The target is a DUF4398 domain-containing protein: MAGDVKNESSVHVALMLYKARALRTLGLNTAAREVLTAALRKKRGRSEELLRALRYERACLYEDLGQHRRARSEFEKLYAEAPDYEDVAKRLGL

The starting antibody Fv, numbered sequentially along each chain, is: VH: EVQLVESGGGLVQPGGSLKLSCAASGFTFSDSAMNWVRQAPGKGLEWVARIRTKPYRYDTYYADSVKDRFTISRDDSKNTAYLQMNNLKTEDTAVYYCAREPYGYLHAFDYWGQGTLVTVSS VL: QTVVTQEPSLTVSPGGTVTLTCGSSTGAITGSYGVNWVQQKPGQAPRGLIGTTDPKLSGTPARFSGSLLGGKAALTLSGVQPEDEAEYYCLLTYNGGYVFGGGTKLTVL

Backbone model:
């Protein structure tokens, strides 16, 4: 009744993504990255789409924080999984 | 409560220019990516342009059919998105809708305006 | 050039179940794409129905559900109502932007 545990966990992880985006809007990029890293450690509540969105968001933050090698590595993984995902191809220079 | 109102449509000759506006209210405009979508008379929907939010450096993207002729922009202080259309062609004749894209990974166009008609004709 | 293909038209009886599909010319649609569904009733502006992962988008009736089936995106309507007669578009991400399918005209009779 407190809802499906998976449904509650999925909402919680999605809210972490939205929190990270709010922190990015405020220019708090390091805090946003840490929120996404914590969200990516959750074992439950992650659909395939949500998981990919978290990874994409953190990759963008790696770029903004000057962690270019990490950002490129993550974008290459995303591209291998789905070449048309977001603007990943463009970010890789393809 | 969410409201998107397009304006700036009208009759224009081929080669002409027109600027559309999309006035937004009832939500935090700066948190939503914005899109223009058009529909030629009797035809389906065609995505035209996208502008992202400040965290994404306001990146813009265009359909191939309008690339280098159309420019999407936004003014977060005025809660307004714009579409500058240059070198208009008869095939650009359509109702132009703006739509918001507020939720990150969902890529949903949840609220749309009622549209503004652009007619490109001699 | 990505082409998004939908059935041009489908017919269903009131109370019936129908599934609309959406395929991409570039290959199978996986859970990595943000597939959206948009409804446009005759003479009206379009409205968003659903993202692929959350059918709870504002105002979307519970009878609509989105899924991935056999490398295509699917929109299933269970217990179709007469007011569901509309044109339905799917929308795929592509290179930072989007591509609409050609639309499916759903007739309820």

All structures and binding effects here are predicted by computation; none is measured.

## Heavy-chain R52D

Heavy-chain R52 hydrogen-bonds to target Y56, forms a salt bridge with target D87 and lies near target R91. How does R52D affect affinity?

Predicted affinity falls sharply, and the starting design stays. The variant cannot be placed reliably on the target. Aspartate probably forfeits the arginine's bonds and repels D87.

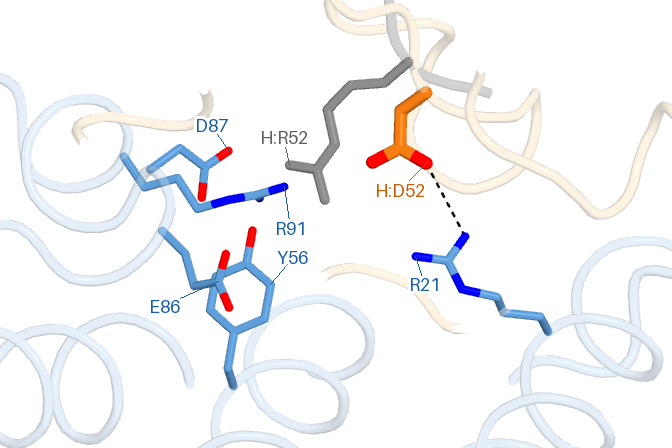
Heavy-chain R52D near target Y56, D87 and R91, with the old side chain gray, the new one orange and target residues blue. These views use one predicted model apiece and draw its polar contacts as dashes; the discussion ignores those that don't recur across predictions.

## Light-chain G31S/G34R

Light-chain G31 grazes target E48, E49 and R52, while light-chain G34 has no stable contact. Does the G31S/G34R variant gain or lose affinity?

It gains predicted affinity, and both edits are carried forward. S31 remains marginal, while R34 forms a salt bridge with target E86. Heavy-chain R50 loses its bridge to E86, and light-chain T26 its hydrogen bond to target D84. The new charge pair may help, but this variant cannot separate the edits.

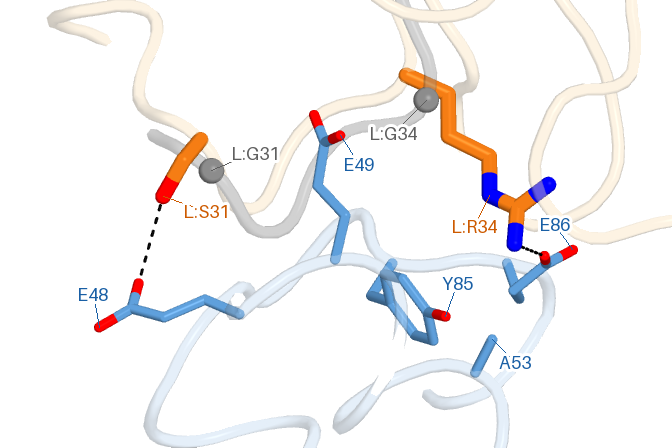
Light-chain G31S/G34R with target E48, E49, Y85 and E86.

## Heavy-chain Y103M/light-chain G96K

Heavy-chain Y103 rests against target R21, and light-chain G96 shares a backbone hydrogen bond with target E86. What does Y103M/G96K do to affinity?

It greatly lowers predicted affinity, and no reliable binding arrangement emerges. Either losing the ring or crowding the glycine's site could be responsible.

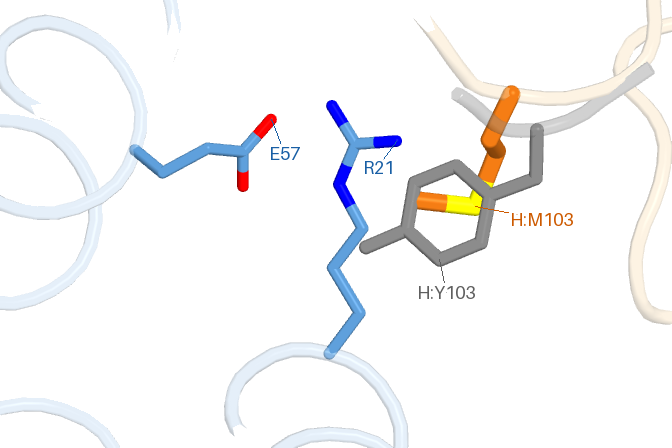
Heavy-chain Y103M, overlaid on the earlier design's pose, with target R21 and E57.

## Heavy-chain T53D

Heavy-chain T53, in CDR-H2, makes no lasting target contact. Would T53D make the binder better?

Probably, yes: predicted binding improves, and the edit is kept. D53 forms a salt bridge with R21 on a target helix, which likely explains the gain. Its neighbor, heavy-chain R52, loses both its bridge to target D87 and its unfavorable closeness to target R91.

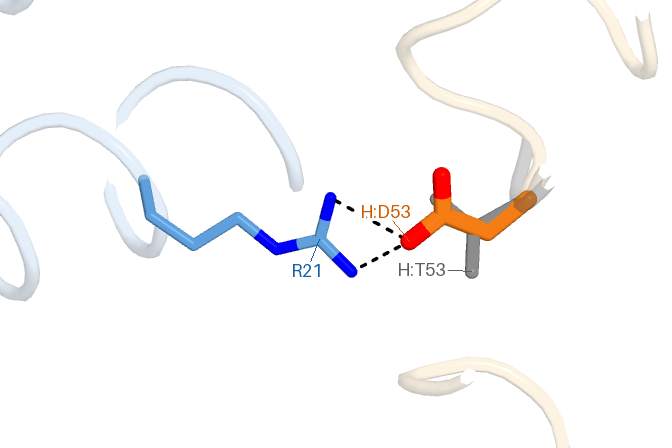
Heavy-chain T53D with target R21.

## Light-chain R34N

Light-chain R34, in CDR-L1, pairs with target E86. What is the net effect of R34N on the best design so far?

A large loss in predicted binding. Asparagine only brushes target Y85, and the salt bridge is gone. A short, neutral side chain seems a poor partner for this acidic target loop.

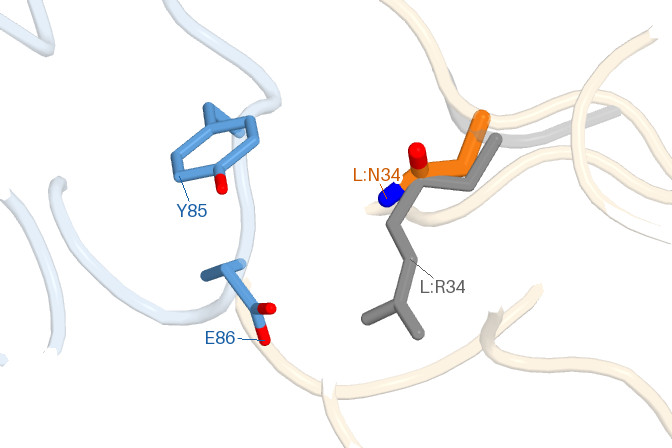
Light-chain R34N with target Y85 and E86.

## Heavy-chain Y105F

Heavy-chain Y105, in CDR-H3, lies against target A14, L17, E49 and L50. How does Y105F affect affinity?

Computed affinity decreases. Phenylalanine retains only the L50 contact, and new light-chain hydrogen bonds to target R52 and D84 do not compensate. The tyrosine hydroxyl may help seat the ring across these helices.

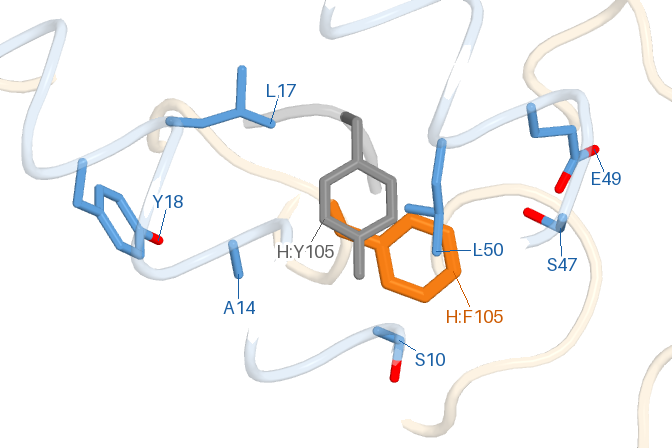
Heavy-chain Y105F with target A14, L17, E49 and L50.

## Heavy-chain Y56R

Heavy-chain Y56, in CDR-H2, leans on target R24 and hydrogen-bonds to target E57. Does the Y56R variant gain or lose affinity?

It is predicted to lose a great deal. Arginine forms a salt bridge with E57 but brings positive charge beside R24. Repulsion and lost ring packing probably outweigh the new pairing.

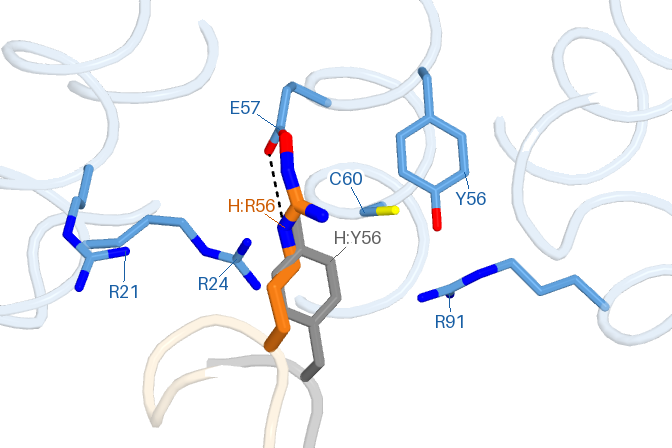
Heavy-chain Y56R with target R21, R24 and E57.

## Heavy-chain G104D

Heavy-chain G104, in CDR-H3, just reaches target Y18. What does G104D do to affinity?

It lowers modelled affinity steeply. Aspartate only skims target A14, while neighboring heavy-chain Y105 trades target E49 and L50 for A53. Adding a charged side chain seems to push the loop out of position.

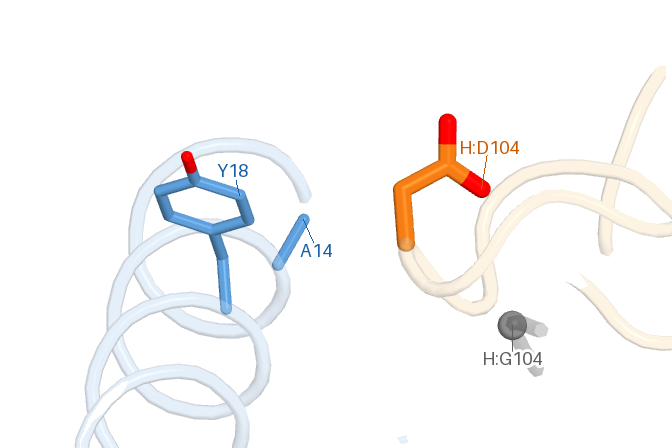
Heavy-chain G104D with target A14 and Y18.

## Heavy-chain D31Y

Heavy-chain D31, in CDR-H1, holds target R21 through a salt bridge and a backbone hydrogen bond. Would D31Y make the binder better?

Probably not; predicted binding is weaker. Tyrosine settles against target T25 instead, and heavy-chain Y103 and Y105 lose packing with target E57 and E49, respectively. The ring appears a poor exchange for an acid beside R21.

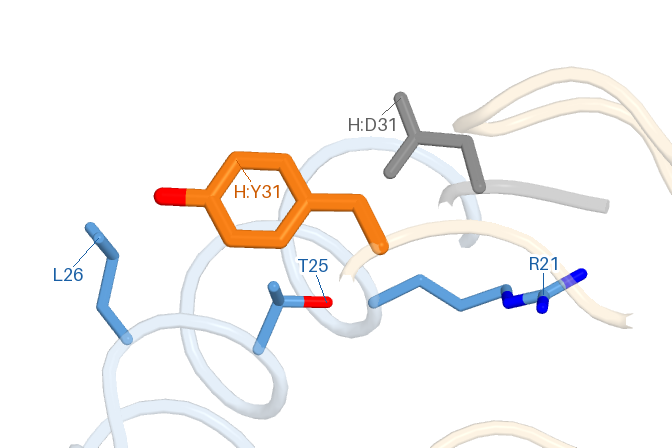
Heavy-chain D31Y with target R21, T25 and L26.

## Light-chain R34M

Light-chain R34 still bridges to target E86 in the best design so far. What is the net effect of R34M?

A large predicted loss, with no dependable model of the complex. Methionine is long but uncharged. Together with R34N, this suggests that the position needs positive charge, and that length alone is insufficient.

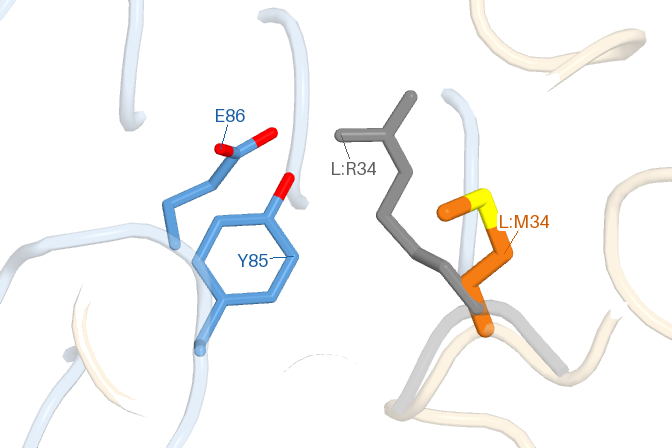
Light-chain R34M, overlaid on the earlier design's pose, with target Y85 and E86.

## Heavy-chain Y103L

Heavy-chain Y103, in CDR-H3, now nestles against target Y18, R21 and E57 and hydrogen-bonds to E57. How does Y103L affect affinity?

Predicted affinity decreases. Leucine keeps Y18 and R21 but misses E57, and heavy-chain Y105 loses target E49 and L50. A smaller, branched side chain probably cannot span this surface as a ring does.

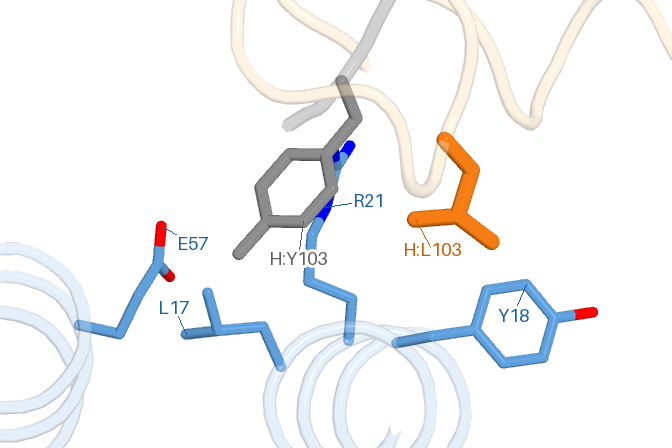
Heavy-chain Y103L with target Y18, R21 and E57.

## Heavy-chain Y103W

Heavy-chain Y103 remains against target Y18, R21 and E57. Does the Y103W variant gain or lose affinity?

Neither; computed affinity is about the same, so tyrosine stays. Tryptophan covers those residues and target L17, without the hydrogen bond to E57. Broad aromatic packing can apparently stand in for that bond.

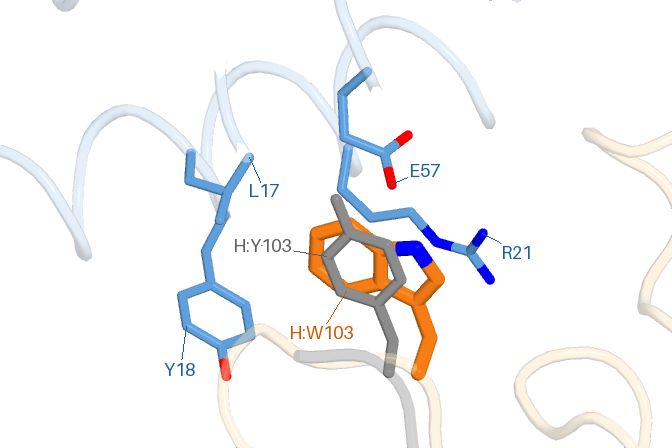
Heavy-chain Y103W with target L17, Y18, R21 and E57.

## Light-chain T52H/G96R

Light-chain T52, in CDR-L2, touches target E49, and light-chain G96, in CDR-L3, bonds backbone to backbone with target E86. What does T52H/G96R do to affinity?

It sharply lowers predicted affinity. H52 still touches E49. R96 reaches target K90 and hydrogen-bonds to the backbone of target L94, but gives up the E86 bond. That loss may matter, although neither edit is tested alone.

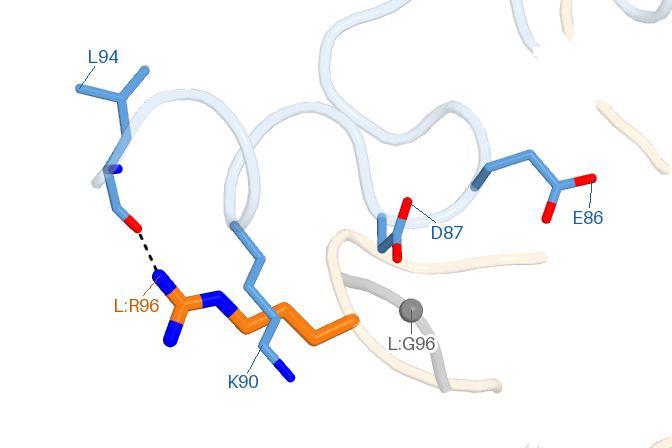
Light-chain G96R with target E86, D87, K90 and L94.

## Light-chain Y33V

Light-chain Y33, in CDR-L1, rests on target D84. Would Y33V make the binder better?

Probably not; predicted binding is essentially unchanged, and the edit is set aside. Valine makes no lasting target contact, while heavy-chain R52 and D59 gain salt bridges with target D87 and R91, respectively. The ring seems dispensable.

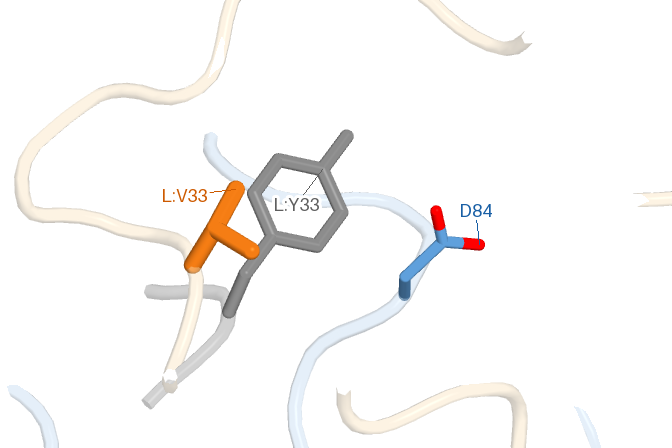
Light-chain Y33V with target D84.

## Light-chain Y33N

With light-chain Y33 still against target D84, what is the net effect of Y33N?

A gain in predicted binding, and the edit is carried forward. Asparagine only grazes D84, and heavy-chain D59 pairs with target R91, as it does with valine. Unlike Y33V, this variant preserves the packing of light-chain S31 and S32 against target E49 and R52. A small polar residue may suit the loop, though its own contacts do not explain the gain.

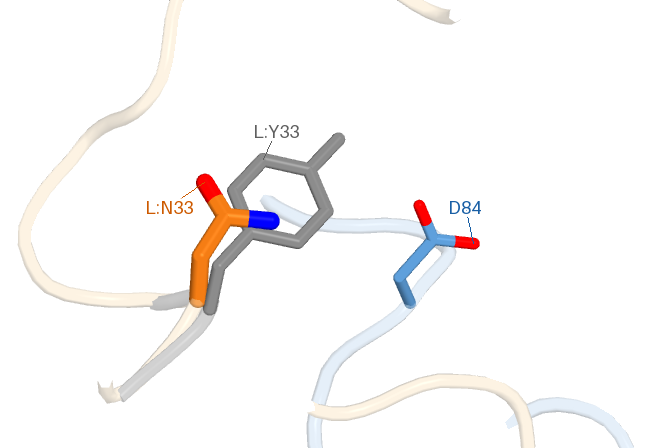
Light-chain Y33N with target D84.

## Light-chain T53G

Light-chain T53, in CDR-L2, makes only glancing contact with target E49. How does T53G affect affinity?

Modelled affinity drops steeply. Glycine has no stable contact, heavy-chain R50 and R52 lose the bridges they now make to target E86, and heavy-chain Y103 loses its hydrogen bond to target E57. Local contacts do not explain this; glycine may loosen a supporting loop.

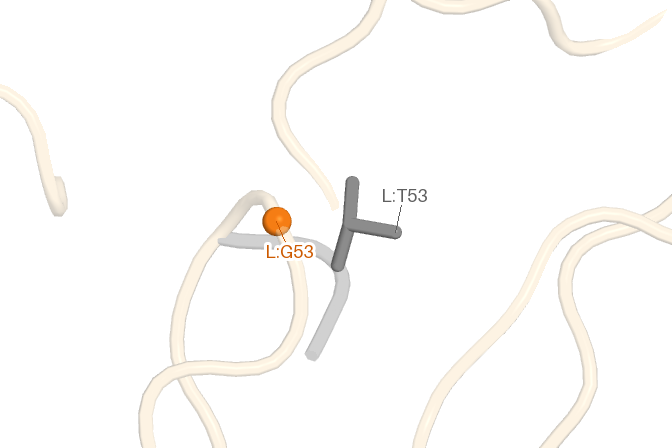
Light-chain T53G, with the old binder overlaid on the new pose and no target residue close enough to draw.

## Heavy-chain Y103L with light-chain N33

Heavy-chain Y103 still contacts target Y18, R21 and E57. Now that the best design so far carries light-chain N33, does the Y103L variant gain or lose affinity?

It loses heavily in the prediction. Leucine again misses E57, heavy-chain Y105 leaves target L50, and heavy-chain R50 and R52 lose their bridges to target E86. The ring likely helps position the wider interface.

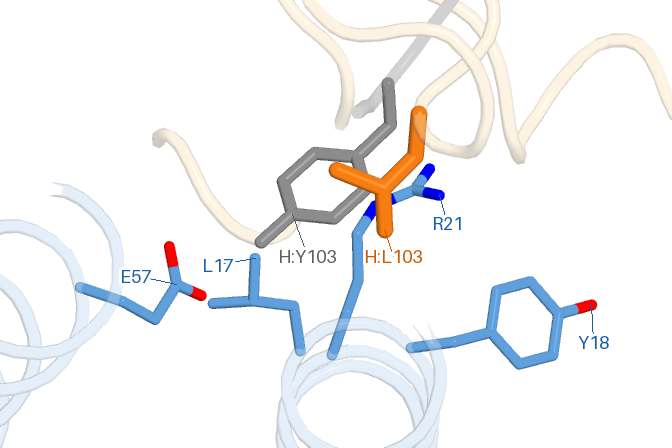
Heavy-chain Y103L with target L17, Y18, R21 and E57.

## Light-chain S32T

Light-chain S32, in CDR-L1, sits against target R52. What does S32T do to affinity?

It lowers predicted affinity. Threonine keeps that contact and adds target A82, so the contacts offer no clear reason for the loss.

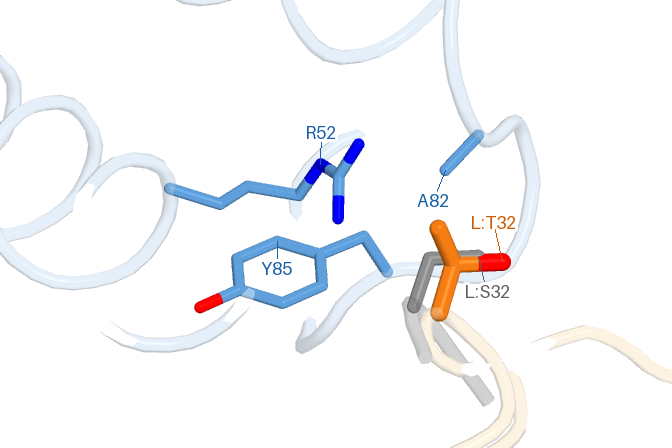
Light-chain S32T with target R52, A82 and Y85.

## What the predictions favor

The best design overall carries heavy-chain T53D and light-chain G31S/Y33N/G34R, and it ranks far above the start in predicted binding: VH: EVQLVESGGGLVQPGGSLKLSCAASGFTFSDSAMNWVRQAPGKGLEWVARIRDKPYRYDTYYADSVKDRFTISRDDSKNTAYLQMNNLKTEDTAVYYCAREPYGYLHAFDYWGQGTLVTVSS VL: QTVVTQEPSLTVSPGGTVTLTCGSSTGAITSSNRVNWVQQKPGQAPRGLIGTTDPKLSGTPARFSGSLLGGKAALTLSGVQPEDEAEYYCLLTYNGGYVFGGGTKLTVL

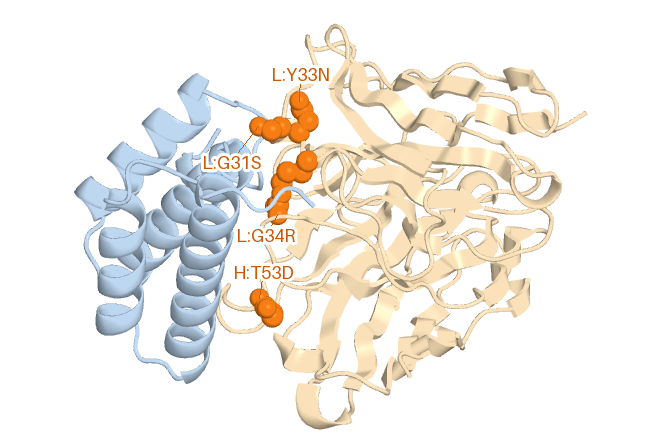
The final complex, with the target pale blue, the binder pale orange and side chains that differ from the start as orange spheres.

The predictions favor complementary charges: arginine at light-chain 34 for target E86, and aspartates at heavy-chain 31 and 53 beside target R21. Across the target's helices they favor aromatic rings, with tyrosine at heavy-chain 56 and 105 and tyrosine or tryptophan at heavy-chain 103. In the light chain, they prefer serine at 32, asparagine at 33 and threonine at 53.

They disfavor an acid in place of heavy-chain R52 near target D87, a positive charge at heavy-chain 56 beside target R24, and a neutral residue at light-chain 34. Glycine looks safest at heavy-chain 104 and, less certainly, at light-chain 96, whose replacements come only in paired edits. Even a residue with little target contact can be costly to replace in these predictions.